The target was the HTH arsR-type domain-containing protein from Haloferax sulfurifontis.

Target sequence: MPEHTHGEAIDEVSGTRWEDLLGDGSKPAILLGMLARRHEDLNKTDIAKAADVTRMTVDRNLGDLLDLGVIKPTRKAGNAQMYQFDADSHVGAALLELDRALMLTAVDDEQRE

Starting nanobody (VHH), numbered sequentially along the chain: QVQLVESGGGSVQAGGSLRLSCAASGYTYDLKAMAWFRQAPGKGDERVAVILIGDGATNYADSVKGRFTISQDNAKNTVYLQMNSLKPEDTALYYCASVTYRNYRKISFNWGQGTQVTVSS

All structures here were computed rather than measured, so read every effect on binding as a prediction.

## Step 1: Phe109 to Leu

As a result of mutating Phe109 to Leu in the binder's CDR3, predicted affinity fell. Phenylalanine had rested against the target's Val107 and Glu110, but the variant could not be placed reliably, leaving no new contacts to interpret. The starting design remained the template, the best design so far and the basis for the next mutation.

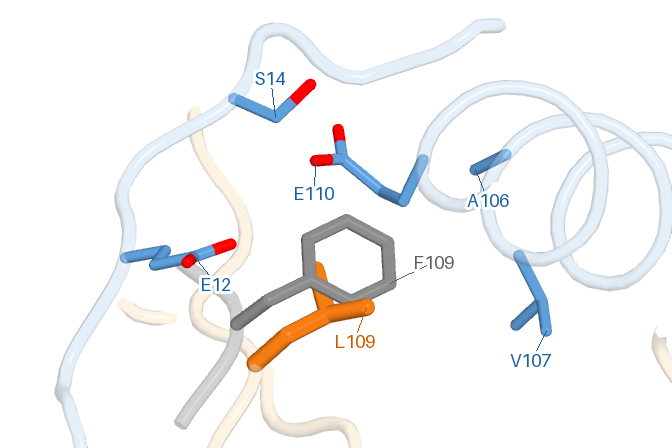
Phe109 to Leu near target Val107 and Glu110, with the old side chain gray, the new one orange and target residues blue. Each close-up shows one of several predicted models, with close polar atoms joined by dashes; some don't hold up in repeat predictions, and the text doesn't count them.

## Step 2: Lys32 to Arg

Tighter binding was computed for Lys32 to Arg in CDR1. Arginine kept lysine's contact with target Met103 and added a salt bridge to target Asp99, probably helped by its longer reach and broad charged tip. Elsewhere, binder Arg105 gained a salt bridge to target Glu19. Arg32 joined the template.

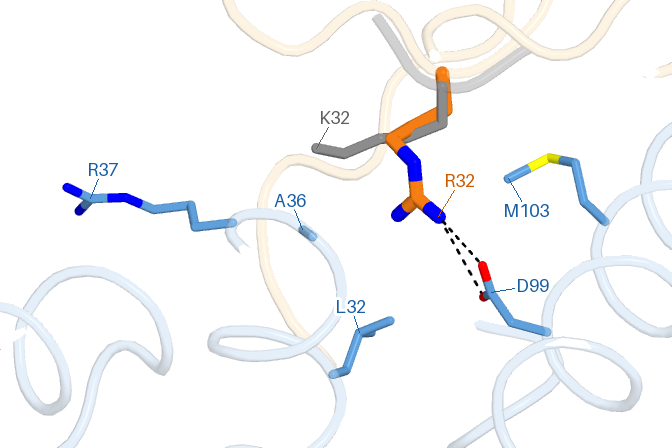
Lys32 to Arg, with target Asp99 and Met103.

## Step 3: Leu52 to Trp, Ala57 to Lys, Arg102 to Leu

Predicted binding by the variant combining Leu52 to Trp, Ala57 to Lys and Arg102 to Leu surpassed that of the template. In CDR2, Trp52 covered target Arg100 and Met103 as leucine had, and also reached Leu104 on the same helix. Lys57 stayed against target Arg100. In CDR3, position 102 traded a glancing contact with target Glu12 for a hydrophobic one with neighboring Val13. All three mutations were kept, though this step could not separate their effects.

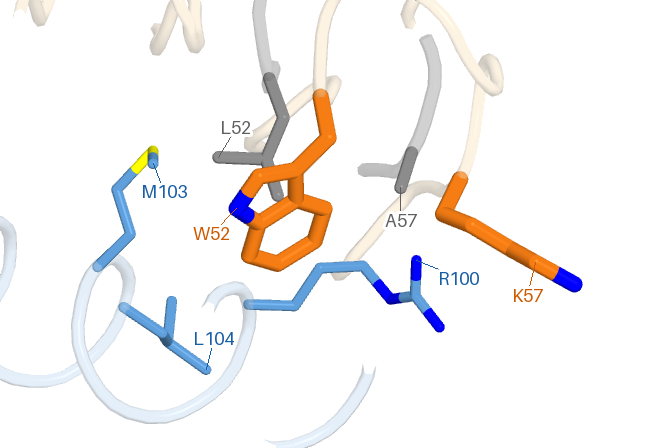
Leu52 to Trp and Ala57 to Lys, with target Arg100, Met103 and Leu104.

## Step 4: Trp52 to Leu

Reverting Trp52 to Leu was predicted to be detrimental to binding. In this background leucine touched the same target residues as tryptophan, Arg100, Met103 and Leu104, but binder Asp55 lost its salt bridge to target Arg38. The broad indole ring may have covered the helix better and steadied CDR2. With its contribution now isolated, Trp52 stayed.

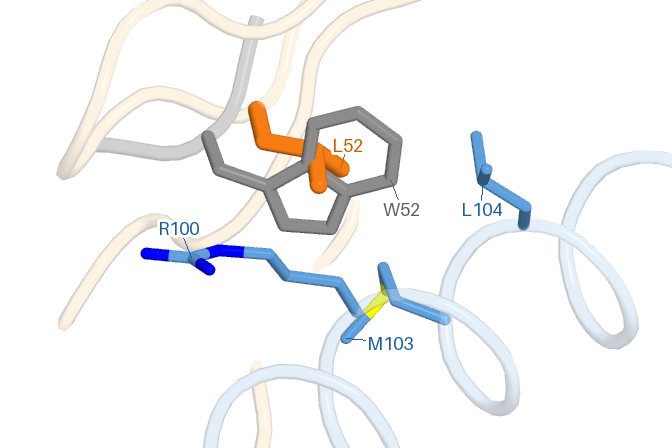
Trp52 to Leu, with target Arg100, Met103 and Leu104.

## Step 5: Asp55 to Thr

Mutating Asp55 to Thr cost a great deal of predicted affinity. This CDR2 aspartate had formed salt bridges with target Arg38 and Arg100, whereas threonine only grazed Arg38. A neutral side chain apparently could not replace a negative charge between those arginines, even with a new salt bridge from binder Lys57 to target Glu97. The template kept Asp55.

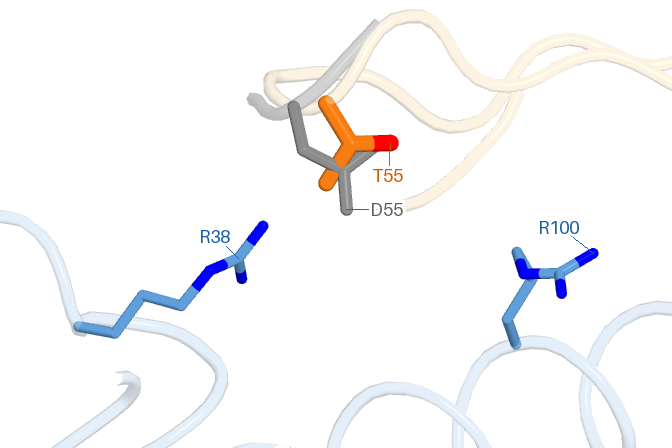
Asp55 to Thr, with target Arg38 and Arg100.

## Step 6: Val99 to Phe

For Val99 to Phe in CDR3, the computed result was tighter binding. Valine had touched target Met103, and the larger ring extended to Val107, a turn further along that helix. Fuller coverage of this hydrophobic surface plausibly outweighed binder Phe109 losing touch with target Ala106 and Val107. Phe99 was carried forward.

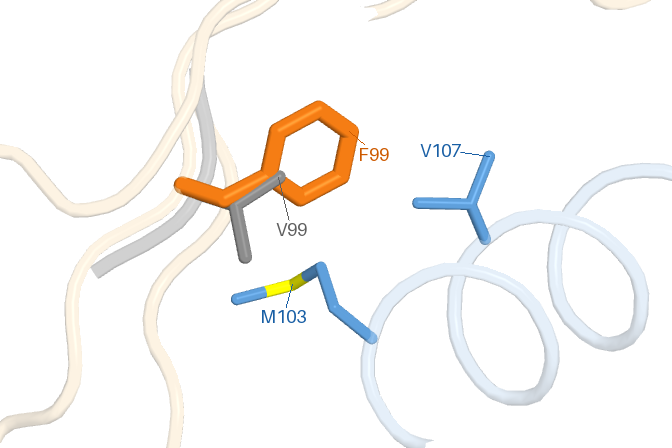
Val99 to Phe, with target Met103 and Val107.

## Step 7: Asp30 to Ser, Leu31 to Ile

With Asp30 to Ser and Leu31 to Ile in CDR1, modeled binding exceeded the template's. Aspartate had only brushed target Ala36 and Arg37, and serine made no lasting contact. Neither did either residue at position 31. The contacts did not explain the gain, and the mutations entered the template as a pair.

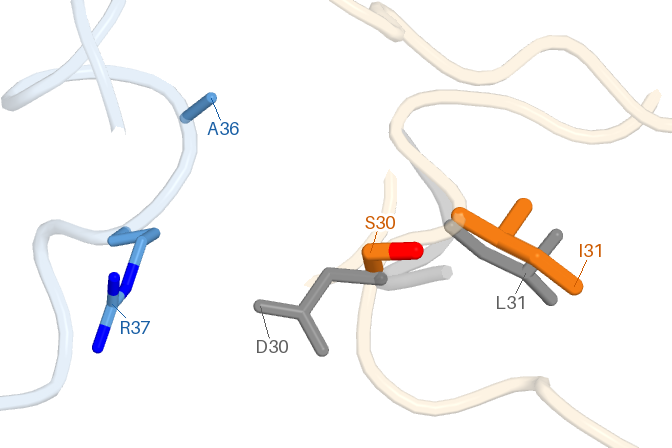
Asp30 to Ser and Leu31 to Ile, with target Ala36 and Arg37.

## Step 8: Phe109 to Ile

Phe109 to Ile was predicted to benefit binding. Isoleucine preserved the backbone hydrogen bond to target Glu12 and the packing against that residue and target Glu110. Nearby, new hydrogen bonds joined binder Trp111 to target Glu12 and binder Gln113 to target Gly7. Beta-branched residues favor extended backbones, so isoleucine may have helped this segment lie along the target's strand. It became part of the template.

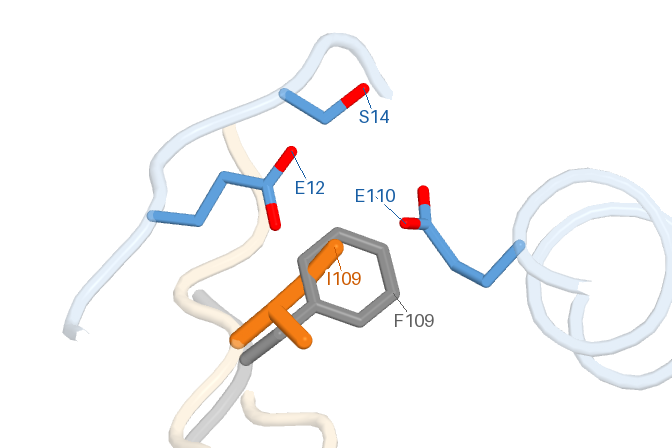
Phe109 to Ile, with target Glu12, Ser14 and Glu110.

## Step 9: Gly54 to Glu, Tyr101 to Lys, Lys106 to Tyr

As a result of Gly54 to Glu, Tyr101 to Lys and Lys106 to Tyr, predicted affinity dropped sharply. Glu54 gained a salt bridge to target Arg38, and Tyr106 added contact with target Gly15. Lys101, however, gave up tyrosine's contacts with target Thr16, Trp18 and Leu32. It paired with target Asp99, while binder Arg32 lost its own bridge to that residue. Losing the aromatic ring was a plausible cause, although it was not tested alone. None of the mutations was kept.

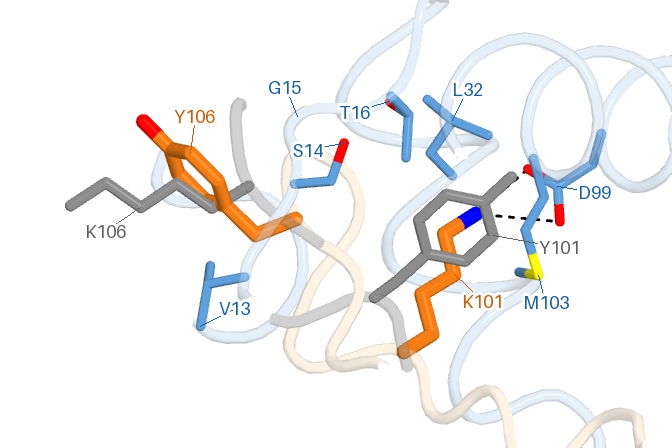
Tyr101 to Lys and Lys106 to Tyr, with target Val13, Gly15, Leu32, Asp99 and Met103.

## Step 10: Phe99 to Ala, Tyr101 to Phe, Leu102 to Ile

Much weaker binding was computed for Phe99 to Ala, Tyr101 to Phe and Leu102 to Ile together. Alanine scarcely reached target Val107, where the ring had spanned Met103, Val107 and Glu110. Lacking a hydroxyl, Phe101 lost the hydrogen bond to target Asp99 and settled against target Leu32, Gly33 and Ala36. Position 102 remained marginal. Either of the first two mutations could have accounted for the decline, and the template stood.

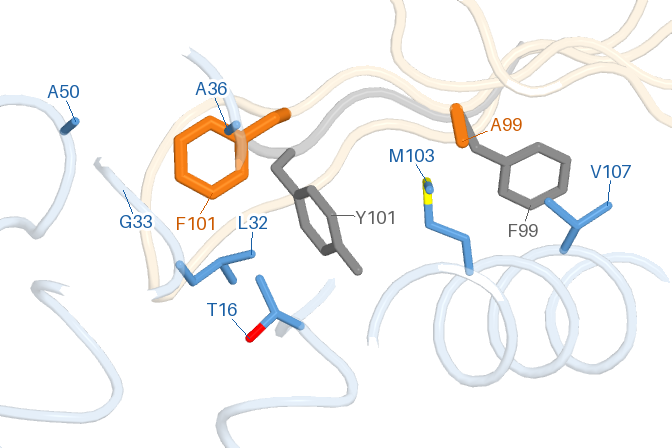
Tyr101 to Phe and Phe99 to Ala, with target Leu32, Ala36, Met103 and Val107.

## Step 11: Leu102 to Phe

Predicted binding by the Leu102 to Phe variant trailed that of the template. Leucine had lightly touched target Val13, while phenylalanine found no steady partner. Some framework contacts also vanished, including binder Phe37 against target Glu110, so the cost may have been indirect. Leu102 was retained.

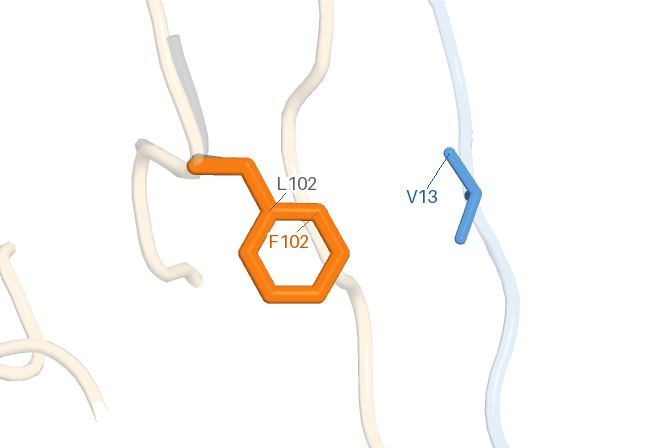
Leu102 to Phe, with target Val13.

## Step 12: Asn103 to Val

Asn103 to Val in CDR3 was predicted to be highly detrimental. Asparagine had only skimmed target Thr16, Leu32 and Asp52, and valine made no stable contact. Yet the binder shifted on the target, and its Arg32 lost hold of target Asp99 and Met103. Asparagine can adopt backbone shapes that valine resists, so it may have supported the loop's conformation. It stayed in the template.

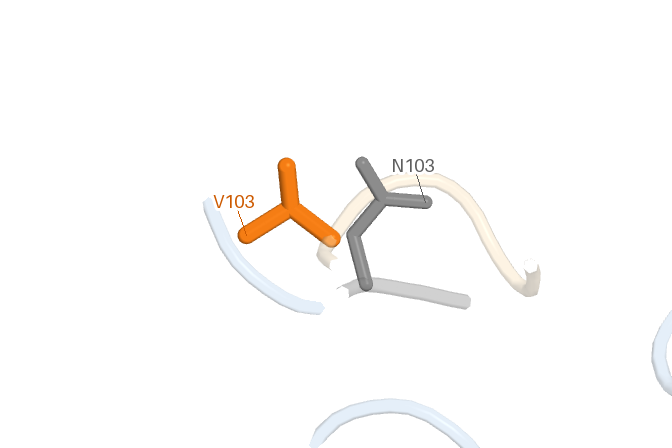
Asn103 to Val, with the old binder laid onto the new pose and no target residue close enough to draw.

## Step 13: Tyr104 to Arg

With Tyr104 mutated to Arg, much predicted affinity was lost. This CDR3 tyrosine had nestled among target Trp18, Glu19, Gly23, Pro28, Ala29 and Leu32, hydrogen bonding to the backbones of Trp18 and Gly23. Arginine formed salt bridges with target Glu19 and Asp24 but let go of Trp18, Gly23 and Pro28. The pocket seemed to favor a hydroxyl-tipped ring over charge pairing, and Tyr104 remained.

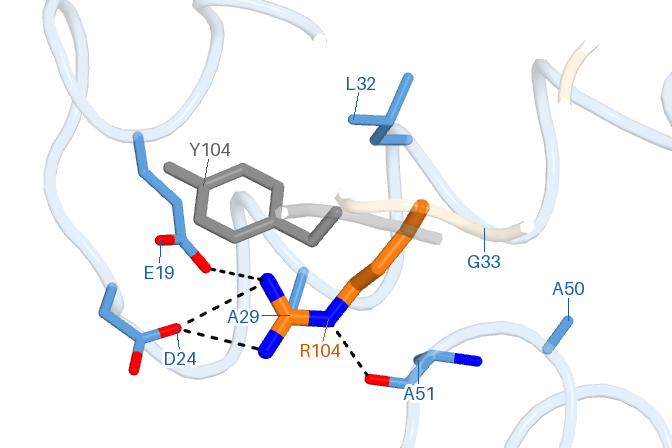
Tyr104 to Arg, with target Glu19, Asp24, Ala29 and Leu32.

## Step 14: Arg32 to Tyr, Trp52 to Leu, Ile109 to Leu

The combination of Arg32 to Tyr, Trp52 to Leu and Ile109 to Leu was computed to bind more weakly. Tyr32 replaced the salt bridge to target Asp99 with a hydrogen bond, Leu52 fell short of target Leu104, and Leu109 kept its backbone bond to target Glu12 but lost the packing there. Leucine had already fared poorly at both positions in earlier templates, so the effect of Tyr32 remained unclear. All three were discarded.

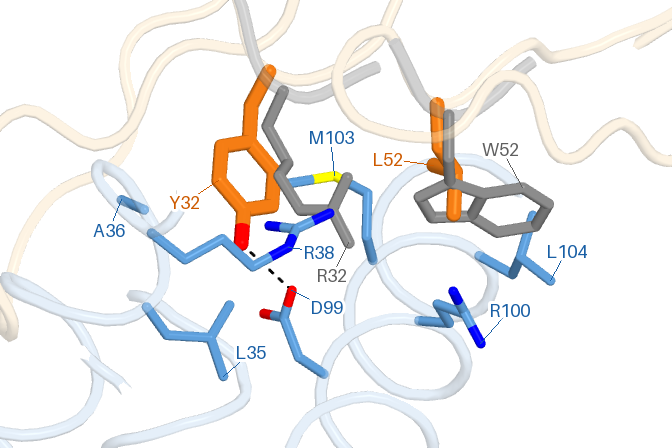
Arg32 to Tyr and Trp52 to Leu, with target Ala36, Asp99, Met103 and Leu104.

## Step 15: Arg105 to Leu

Modeled binding by the Arg105 to Leu variant resembled that of the template. Leucine gave up the salt bridge to target Glu19 but still lay against that residue and kept the backbone hydrogen bond to target Thr16. The charge therefore looked dispensable. With no clear gain, the template kept Arg105.

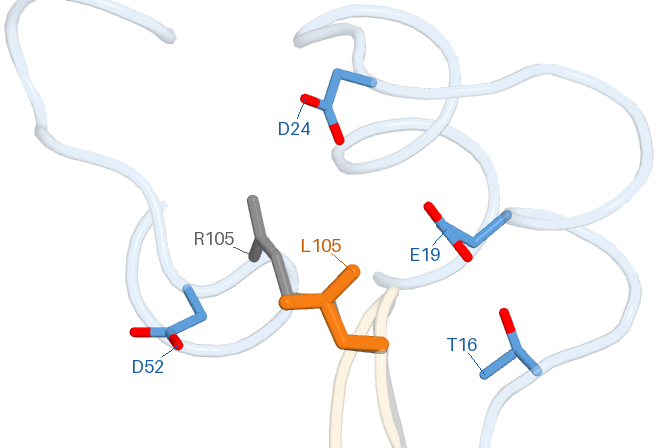
Arg105 to Leu, with target Thr16, Glu19 and Asp24.

## Step 16: Arg105 to Gly

Arg105 to Gly was predicted to harm binding severely. Glycine still hydrogen bonded to target Thr16 but lost contact with target Glu19, and binder Gln39 and Asp45 lost interactions with target His6. Since leucine had been tolerated, the likely problem was missing bulk or a floppier backbone. Glycine was not adopted.

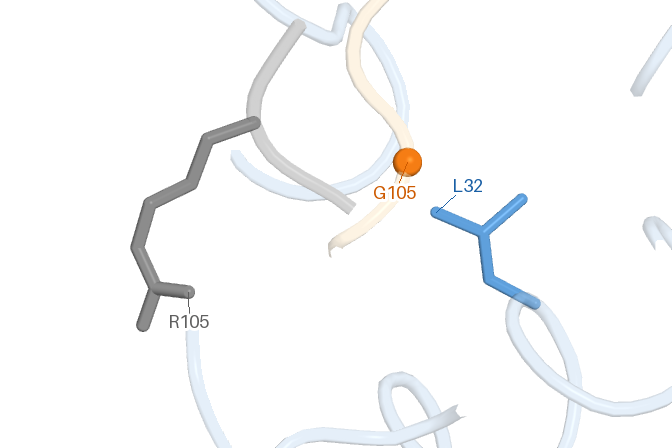
Arg105 to Gly, with target Leu32 and the old binder laid onto the new pose.

## Step 17: Phe99 to Trp, Tyr104 to Arg, Ile107 to Thr

As a result of Phe99 to Trp, Tyr104 to Arg and Ile107 to Thr, predicted affinity declined. Trp99 held target Met103 but lost Val107 and Glu110, Arg104 again traded pocket contacts for salt bridges, and Thr107 no longer leaned on target Thr16. The binder also moved, bringing its Tyr29 against target Ala36 and Arg37. That may have softened the loss compared with Arg104 alone, but the template was unchanged.

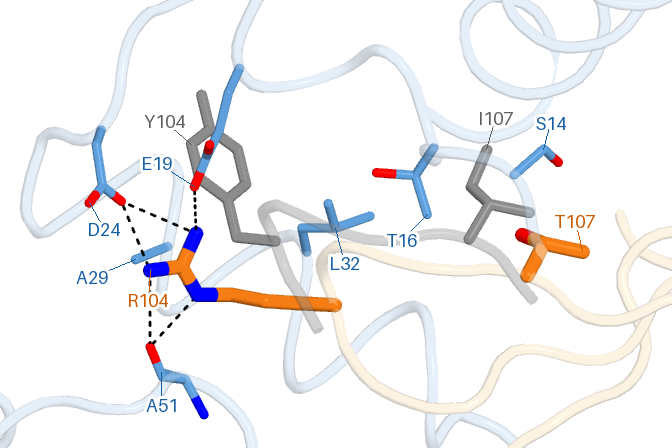
Tyr104 to Arg and Ile107 to Thr, with target Ser14, Thr16, Glu19 and Asp24.

## Step 18: Lys57 to Asp

Essentially unaltered binding was computed for Lys57 to Asp. Lysine had sat near the similarly charged target Arg100. Aspartate made a salt bridge with that arginine but lay close to the negative target Glu97, perhaps exchanging one repulsion for another. Lys57 stayed.

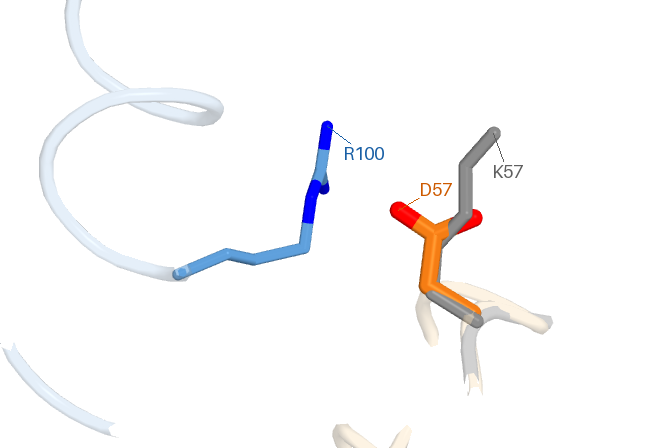
Lys57 to Asp, with target Arg100.

## Step 19: Phe99 to His, Tyr101 to Phe

Predicted binding with Phe99 to His and Tyr101 to Phe fell far behind the template's. The smaller, more polar histidine touched target Met103 but no longer Val107 or Glu110. Phe101 met only target Ala36, abandoning tyrosine's contacts, including the hydrogen bond to target Asp99. Both mutations may have contributed, and neither was kept.

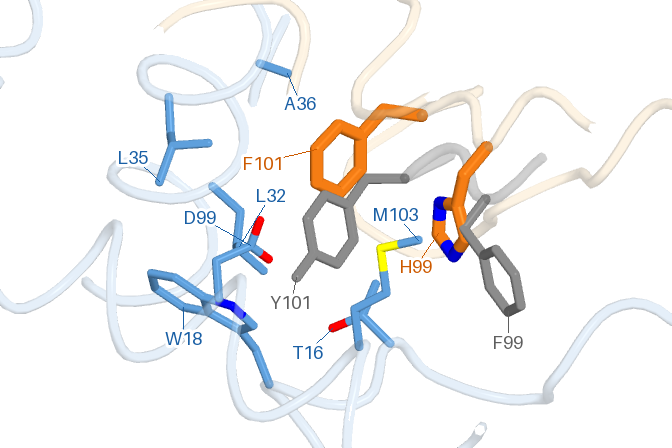
Tyr101 to Phe and Phe99 to His, with target Leu32, Ala36, Asp99 and Met103.

## What the predictions favored

The best design was the template from step 8, predicted to bind far better than the starting nanobody. It carried Asp30 to Ser, Leu31 to Ile, Lys32 to Arg, Leu52 to Trp, Ala57 to Lys, Val99 to Phe, Arg102 to Leu and Phe109 to Ile.

Final sequence: QVQLVESGGGSVQAGGSLRLSCAASGYTYSIRAMAWFRQAPGKGDERVAVIWIGDGKTNYADSVKGRFTISQDNAKNTVYLQMNSLKPEDTALYYCASFTYLNYRKISINWGQGTQVTVSS

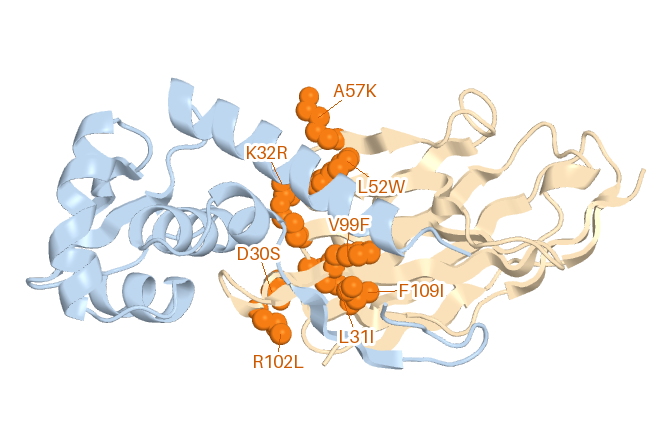
The final complex, with the target pale blue, the binder pale orange and side chains that differ from the start as orange spheres.

The predictions favored aromatic cover for the target helix bearing Met103, Leu104 and Val107, supplied by binder Trp52 and Phe99. Around that patch they favored complementary charges: binder Arg32 for target Asp99, and binder Asp55 for target Arg38 and Arg100. Along the target's strand, they preferred beta-branched isoleucine at binder position 109.

In CDR3, they favored tyrosine at 104 for its ring and hydroxyl, and probably at 101 too, although that position was only changed alongside others. Position 105 appeared to need a substantial side chain, charged or not, while CDR2 position 57 accepted either charge.

The changes to avoid in the binder, by these predictions, were neutralizing Asp55, trading the CDR3 tyrosines for salt bridges, and risking the loop's shape with valine at 103 or glycine at 105.